# Reading a nanobody interface, one mutant at a time

The target is a pyridoxamine 5'-phosphate oxidase family protein from Actinomycetes, or possibly one domain of it. Its binding site lies mostly on strands, where hydrophobic residues sit among arginines and aspartates.

Target: MDDVELTHRECVRLLRSPERGRRGIVAIDGLTPALRICLLLDAGDVLIPTGPDSGLVRVAALRPVSLEFTDQDKDGRLRWTVRGIGLARPMTGLDVPRPVPRSTVLAAMPDAFRNGVRVVVARYRGNRSVIPAPRDGSEPRG

Starting nanobody: DVQLQASGGGSVQAGGSLRLSCVASQNILKFFLMGWYRQVPGSQRERVALILLEKTFYAGSVEGRFTISRDNAKNSIYLQMNNLKPEDSAVYYCRADDGGDYWGQGTQVTVSS

Here is the predicted structure of the unmutated complex.
Amino acid sequence: MDDVELTHRECVRLLRSPERGRRGIVAIDGLTPALRICLLLDAGDVLIPTGPDSGLVRVAALRPVSLEFTDQDKDGRLRWTVRGIGLARPMTGLDVPRPVPRSTVLAAMPDAFRNGVRVVVARYRGNRSVIPAPRDGSEPRG
Amino acid sequence: DVQLQASGGGSVQAGGSLRLSCVASQNILKFFLMGWYRQVPGSQRERVALILLEKTFYAGSVEGRFTISRDNAKNSIYLQMNNLKPEDSAVYYCRADDGGDYWGQGTQVTVSS
């Protein structure tokens, strides 16, 4: 009862709000997991920026990927965890995001997303913490 | 470059069925991803059903009712939608990716109670 499972749609909503840019643990098959800046796209895919000559781009062709994002309150308690699975591929020019006025990540790093990796995400799963007892009668949204 | 033509939408009463089709202008064996998404005006586009390589993934709200399939000879993917509900009303878009991300123009599904 302390955690509520999140649907794929709920996970996408959490990850895109409010800024669409997040750091997440990215585990590309065959590589060491690393914390990377991720930009969330409309359909739930993720862009991972690299330099123009990055070795990551060269090894990312059709590789399985897992993603993990977390959010914490001011006391360090987890509010939610979202995990995704998908497939990595190099970005092309068609993947370069258009400027978005409210994206602090794109505003701070306008050239960062010219090169990188796109993770095509098949599924997100997640959970969020609820306020513990005594409110046992609350109905979750559903 | 790649053209995706979605069709098969229409109006149906709750409990009814529809089959959506998406025809690609290129051989669908090139795509590592093909699938269906839907959007209601004012909402985000959501995943409905997806083939990623050889695995299928469904939204929880449609699992057991919808089936995605492919026909390589016709360069097509399909979405069989059974036991339709008013909540399934949306524009349905097909999607494919072979190293570039491609979307069809969409087909409207309207389910009345």
């Amino acid at each position: 009862m302390d955690d509520v499972e999140l649907t794929h749609r709920e996970c996408v909503r959490l990850l895109r709000s409010p800024e669409r840019g997040r750091r997440g643990i990215v585990a590309i098959d065959g590589l060491t997991p690393a914390l990377r800046i991720c930009l969330l796209l409309d359909a739930g895919d993720v862009l991972i920026p690299t330099g123009p000559d990055s070795g990551l781009v060269r090894v990312a062709a059709l590789r399985p990927v897992s993603l993990e994002f977390t959010d914490q309150d001011k006391d360090g308690r987890l509010r939610w965890t979202v995990r995704g699975i998908g497939l990595a591929r190099p970005m092309t020019g068609l993947d370069v995001p258009r400027p978005v006025p409210r994206s602090t990540v794109l505003a701070a790093m306008p050239d960062a997303f010219r090169n990188g990796v796109r993770v095509v995400v098949a599924r997100y799963r997640g959970n969020r913490s609820v306020i513990p007892a005594p409110r046992d009668g609350s109905e979750p949204r559903g | 470059d790649v053209q995706l033509q979605a069709s098969g939408g229409g109006s149906v009463q709750a409990g009814g069925s529809l089959r959506l089709s998406c025809v690609a202008s290129q051989n669908i064996l090139k795509f590592f991803l093909m699938g269906w998404y839907r959007q209601v005006p004012g909402s985000q586009r959501e995943r409905v059903a997806l083939i990623l390589l050889e695995k299928t993934f469904y939204a929880g709200s449609v699992e057991g009712r919808f089936t995605i399939s492919r026909d390589n000879a016709k360069n097509s993917i399909y979405l069989q939608m059974n036991n339709l509900k008013p909540e399934d009303s949306a524009v349905y878009y097909c999607r494919a990716d072979d190293g570039g991300d491609y979307w069809g123009q969409g087909t409207q599904v309207t389910v009345s109670s």

All structures and binding effects here are computed, not measured. Numbering is sequential, following no antibody scheme. Each mutant is built from and compared with the incumbent, the best design so far.

## 1. F57W, R95S, D101N

Do F57W, R95S and D101N reduce predicted binding?

Result: Yes, they reduce it, and no reliable pose emerges. The incumbent's CDR2 residue Phe57 packs against target Ile85, Ala122 and Arg123. In CDR3, Arg95 and Asp101 form salt bridges with target Asp45 and Arg118, respectively. Removing both charges while enlarging the ring leaves several possible causes.

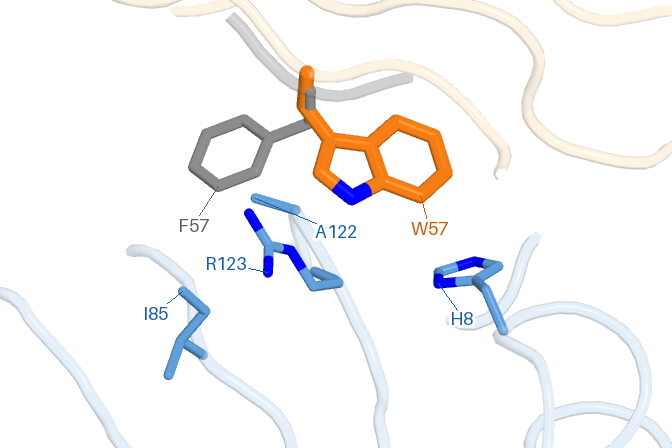
F57W overlaid on the incumbent's pose, with the old side chain gray, the new one orange, and target His8, Ile85, Ala122 and Arg123 blue. Dashes in these pictures mark polar contacts in a single prediction; the description keeps to bonds found in a majority of the models.

## 2. F32A, L52F, F57Y

What is the predicted consequence of F32A, L52F and F57Y?

Result: Reduced binding, with an uncertain pose. The incumbent's Phe32, in CDR1, touches target Leu62, Leu87, Arg89 and Val120, a span alanine probably cannot cover. Its Leu52 rests on target Gly86 and Leu87, where a ring may fit poorly. Tyr57's added hydroxyl could also contribute.

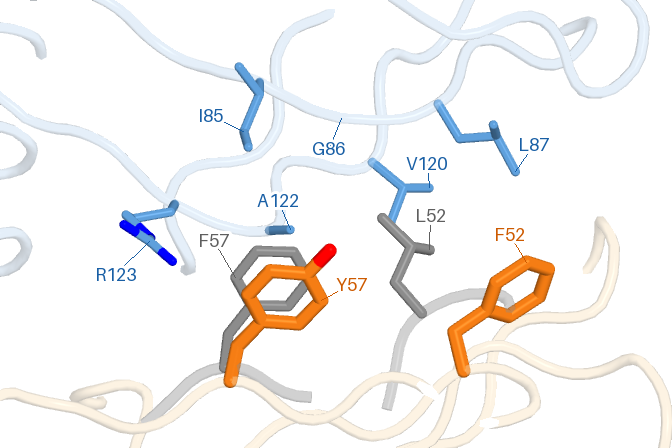
F57Y and L52F overlaid on the incumbent's pose, near target Ile85, Gly86, Leu87 and Ala122.

## 3. L33F, L50S, F57L

Do L33F, L50S and F57L enhance predicted binding?

Result: No, they reduce it. Binder Leu33 normally meets target Val120, and binder Leu50 meets target Ala122. The mutant enlarges the first, makes the second small and polar, and removes the ring at 57. Its placement is too doubtful to show which matters.

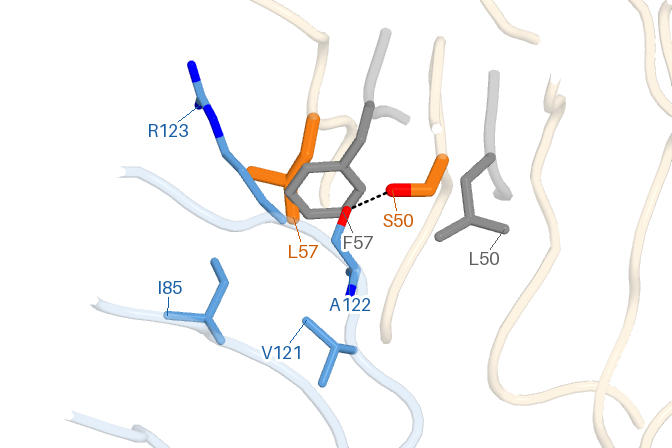
F57L and L50S near target Ile85, Val121, Ala122 and Arg123.

## 4. F32W, G99E

Gain, loss or no change from F32W and G99E?

Result: A predicted loss, without a dependable pose. Tryptophan may crowd binder Phe32's site by target Leu62 and Leu87. Binder Gly99, in CDR3, hydrogen-bonds through its backbone to target Arg89. Glutamate could in principle pair with that arginine, but no net benefit appears.

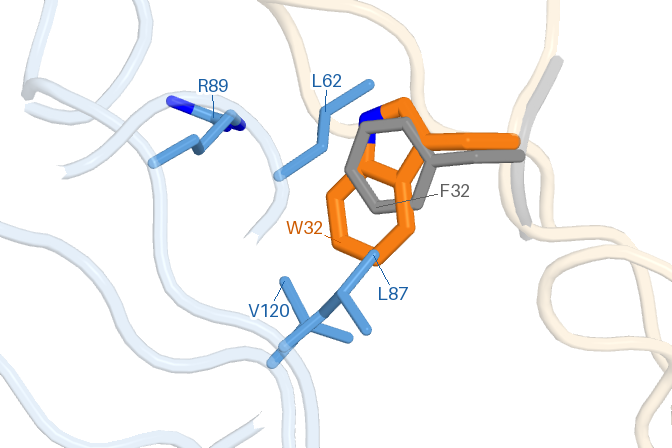
F32W beside target Leu62, Leu87, Arg89 and Val120.

## 5. L50F, G99Q

How do L50F and G99Q affect the modelled bound state?

Result: It is destabilised, and the pose becomes uncertain. Phenylalanine may be too bulky where binder Leu50 meets target Ala122. Alternatively, glutamine may disturb the CDR3 backbone near target Arg89 without adding useful packing.

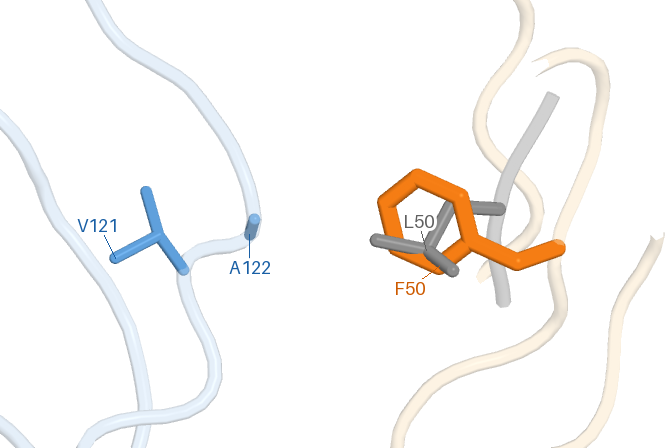
L50F beside target Val121 and Ala122.

## 6. F57L

Does F57L alone reduce predicted binding?

Result: Yes, it does, leaving no trustworthy pose. Leucine remains hydrophobic but lacks the flat face that binder Phe57 presents to target Ile85, Ala122 and Arg123. Hydrophobicity alone is apparently insufficient in this background.

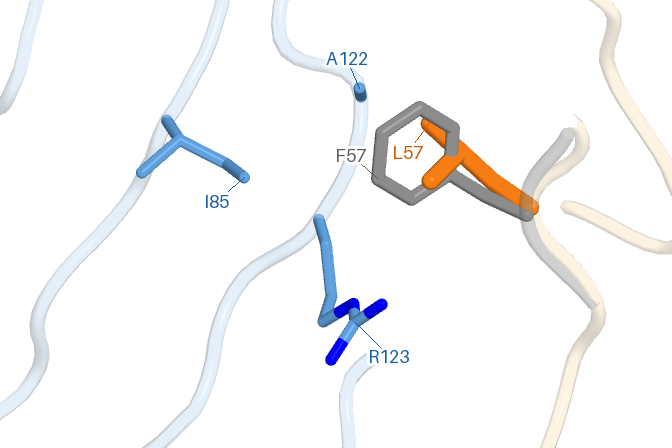
F57L overlaid on the incumbent's pose, near target Ile85, Ala122 and Arg123.

## 7. L53M, F57W

What is the predicted consequence of L53M and F57W?

Result: Reduced binding, with no settled placement. Methionine is more flexible than binder Leu53, which packs against target Leu87 from CDR2. Tryptophan at 57 features in a second loss, suggesting a poor fit by target Ala122, though neither mutant isolates it.

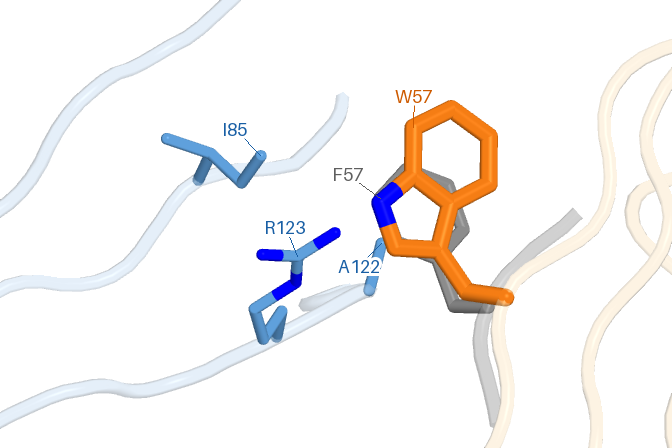
F57W overlaid on the incumbent's pose, near target Ile85, Ala122 and Arg123.

## 8. F57A, G100F, D101Y

Do F57A, G100F and D101Y enhance predicted binding?

Result: No, they reduce it, and the pose is unreliable. Alanine removes most of binder Phe57's packing surface. CDR3 acquires rings at Gly100, which only grazes target Arg89, and at Asp101, giving up the charge paired with target Arg118. Any of these could be responsible.

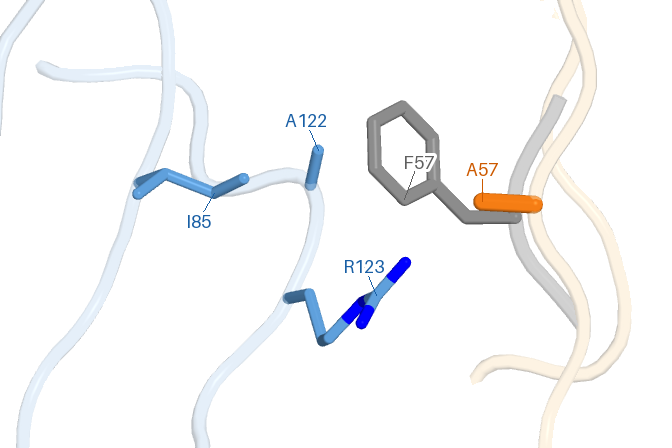
F57A overlaid on the incumbent's pose, near target Ile85, Ala122 and Arg123.

## 9. L33W

Gain, loss or no change from L33W?

Result: A predicted loss, with no credible pose. Binder Leu33 sits against target Val120, and this lone replacement suggests there is little room for an indole ring. The earlier loss involving L33F fits that reading.

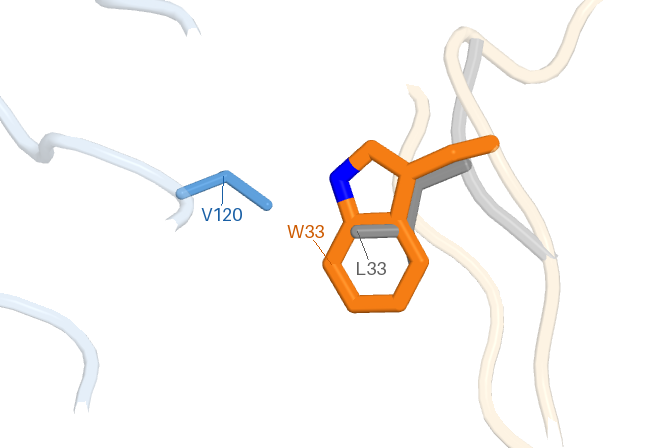
L33W overlaid on the incumbent's pose, beside target Val120.

## 10. F32V, L50I, G100D

How do F32V, L50I and G100D affect the modelled bound state?

Result: It is destabilised. Valine shortens binder residue 32 near target Leu62 and Leu87, isoleucine shifts the branch facing target Ala122, and aspartate adds charge near target Arg89. Without a firm pose, the cause stays open.

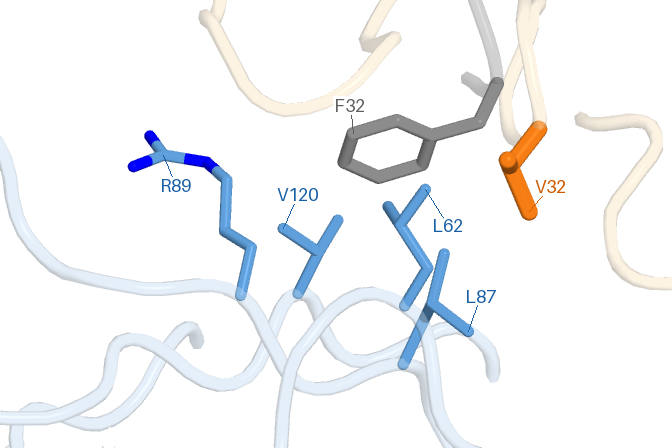
F32V beside target Leu62, Leu87, Arg89 and Val120.

## 11. L33V, G99Y

Do L33V and G99Y reduce predicted binding?

Result: No, they greatly increase it, and this mutant becomes the incumbent. Binder Val33 keeps the contact with target Val120. Binder Tyr99 packs against target Leu62, Arg89 and Pro90, and its backbone hydrogen bond now goes to target Thr92 instead of Arg89. Binder Tyr102 also reaches target Leu94. The ring's added packing is a plausible explanation, but valine may share the credit.

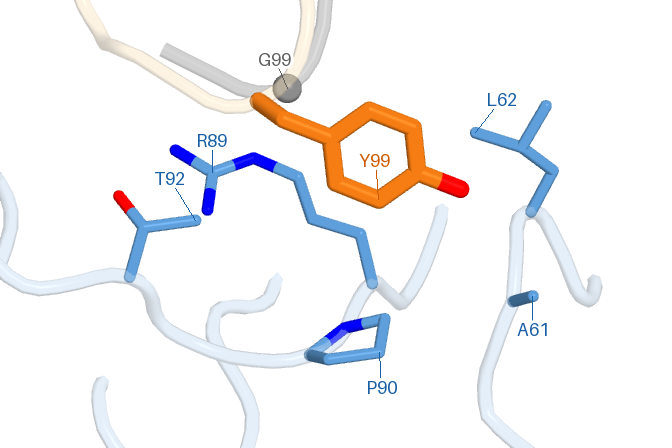
G99Y among target Ala61, Leu62, Arg89, Pro90 and Thr92.

## 12. L29S

What is the predicted consequence of L29S?

Result: Enhanced binding, so Ser29 joins the incumbent. Neither leucine nor serine at this CDR1 position touches the target consistently, so contacts do not explain the gain. An indirect effect on loop shape is possible.

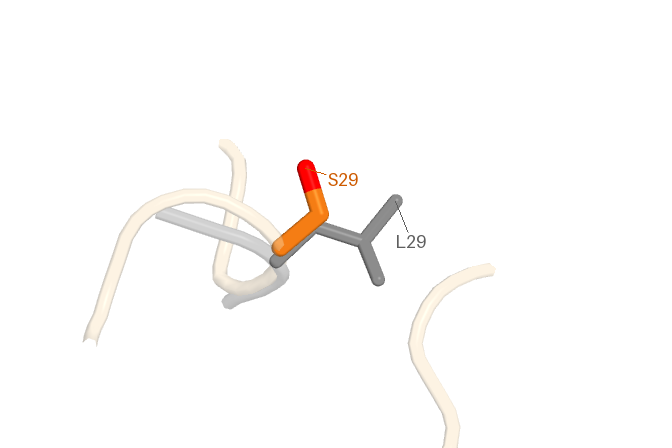
L29S, with no target residue close enough to draw.

## 13. Y99F, D101T

Do Y99F and D101T enhance predicted binding?

Result: No, they sharply reduce it, and the pose is no longer dependable. The incumbent's Tyr99 lies against target Arg89 and Pro90. Phenylalanine drops its hydroxyl, although the hydrogen bond to target Thr92 uses the backbone. Threonine cannot keep binder Asp101's salt bridge to target Arg118. Either replacement could be at fault.

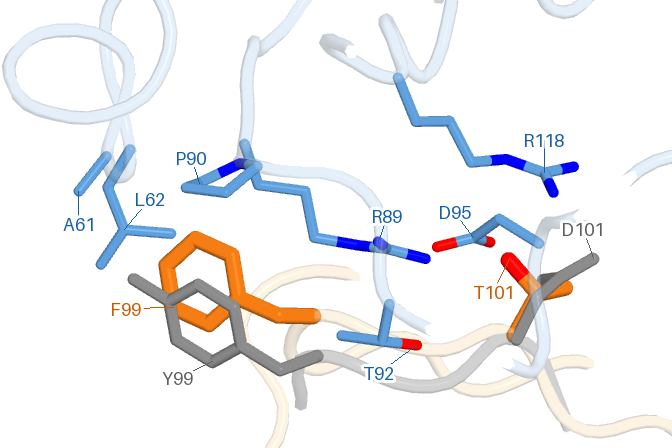
Y99F and D101T overlaid on the incumbent's pose, near target Leu62, Arg89, Pro90, Thr92 and Arg118.

## 14. F32P, F57I, D101S

Gain, loss or no change from F32P, F57I and D101S?

Result: A predicted gain, and all three are carried forward. Binder Pro32 keeps target Leu62 and Leu87 but releases Arg89. Binder Ile57 keeps target Ala122 and Arg123 but releases Ile85. Binder Ser101 trades the salt bridge with target Arg118 for a hydrogen bond to Arg89.

Other binder residues adjust: Val33 moves from target Val120 to Leu87, and Asp97 shifts its packing from target Arg89 to Val120. Binder Arg47 gains a hydrogen bond to target His8 while losing packing against Ala122. No single replacement can be credited, but both rings and the Asp101 charge are evidently dispensable in this combination.

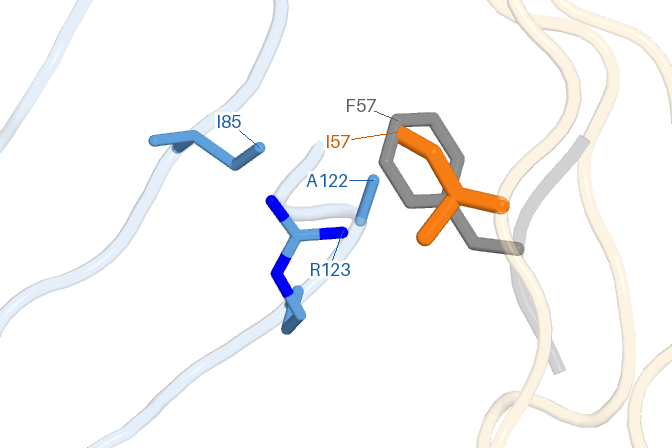
F57I beside target Ile85, Ala122 and Arg123.

## 15. R95N

How does R95N affect the modelled bound state?

Result: It is severely destabilised, with no convincing pose. Binder Arg95 forms a salt bridge with target Asp45 and packs against target Val120. Short, neutral asparagine probably supplies neither, a cost that seems to outweigh any relief of repulsion from nearby target Arg118.

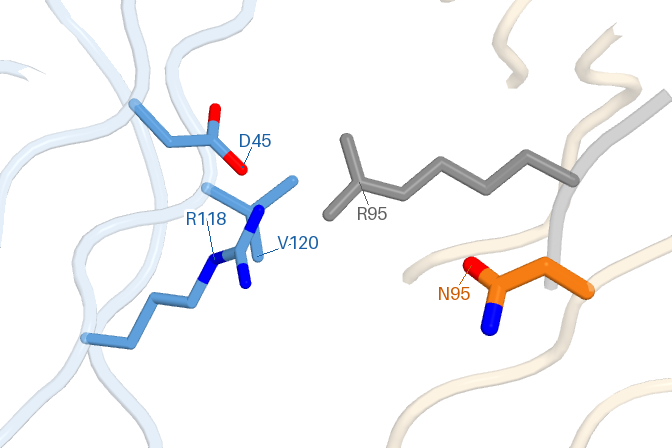
R95N near target Asp45, Arg118 and Val120.

## 16. L50G

Does L50G reduce predicted binding?

Result: Yes, drastically, and the pose is uncertain. Glycine removes the side chain resting on target Ala122, probably leaving a gap and loosening CDR2. Mutants with serine, phenylalanine or isoleucine here also lose, though each has other replacements.

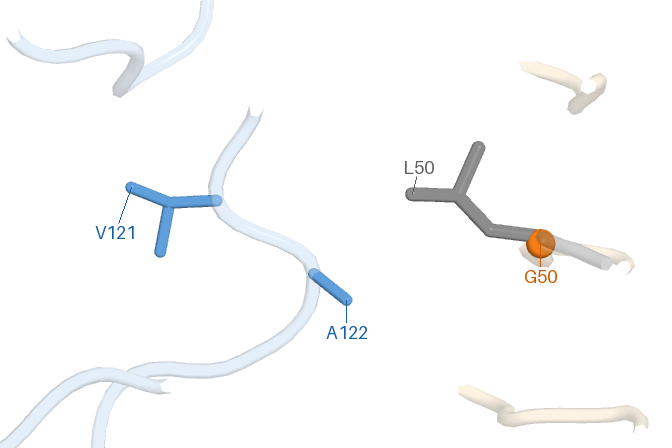
L50G overlaid on the incumbent's pose, near target Val121 and Ala122.

## What this target wants from a binder

The best design is mutant 14, carrying L29S, F32P, L33V, F57I, G99Y and D101S. It has a confidently modelled interface and is predicted to bind far better than the start.

Final nanobody: DVQLQASGGGSVQAGGSLRLSCVASQNISKFPVMGWYRQVPGSQRERVALILLEKTIYAGSVEGRFTISRDNAKNSIYLQMNNLKPEDSAVYYCRADDYGSYWGQGTQVTVSS

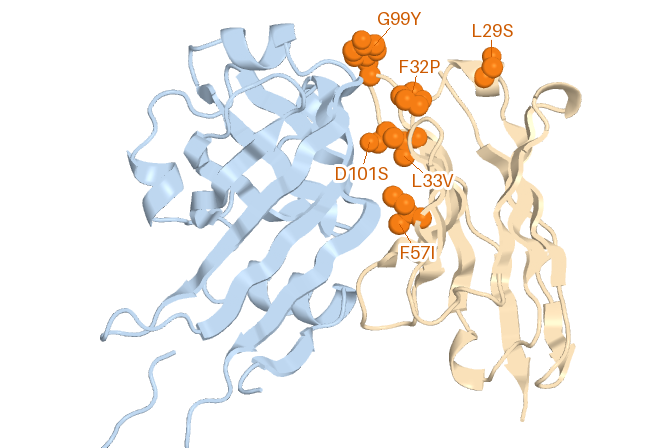
The final complex, with the target pale blue, the binder pale orange and side chains differing from the start as orange spheres.

The predictions favor compact nonpolar side chains over the target's strands. Binder Pro32, Val33, Leu52 and Leu53 gather around target Leu87, while binder Leu50 and Ile57 cover target Ala122. They also favor tyrosine at binder position 99, which ends up against target Ala61, Leu62 and Pro90, and serine at 29, for unexplained reasons.

Among polar contacts, binder Arg95 opposite target Asp45 has the clearest support. Binder Asp97 and Ser101 engage target Arg89. Framework residues Arg45, Glu46 and Arg47 meet target Asp42, Arg9 and His8, respectively, although no mutant tests them.

The predictions argue against stripping the binder's Leu50 side chain, shortening and neutralising Arg95, or placing a large ring at 33. Exact shape and context seem to matter at 57, where leucine alone loses but isoleucine belongs to a favored combination. Pro32, Ile57 and Ser101 are best kept together, as are Val33 and Tyr99, since their benefits appear only in those groups.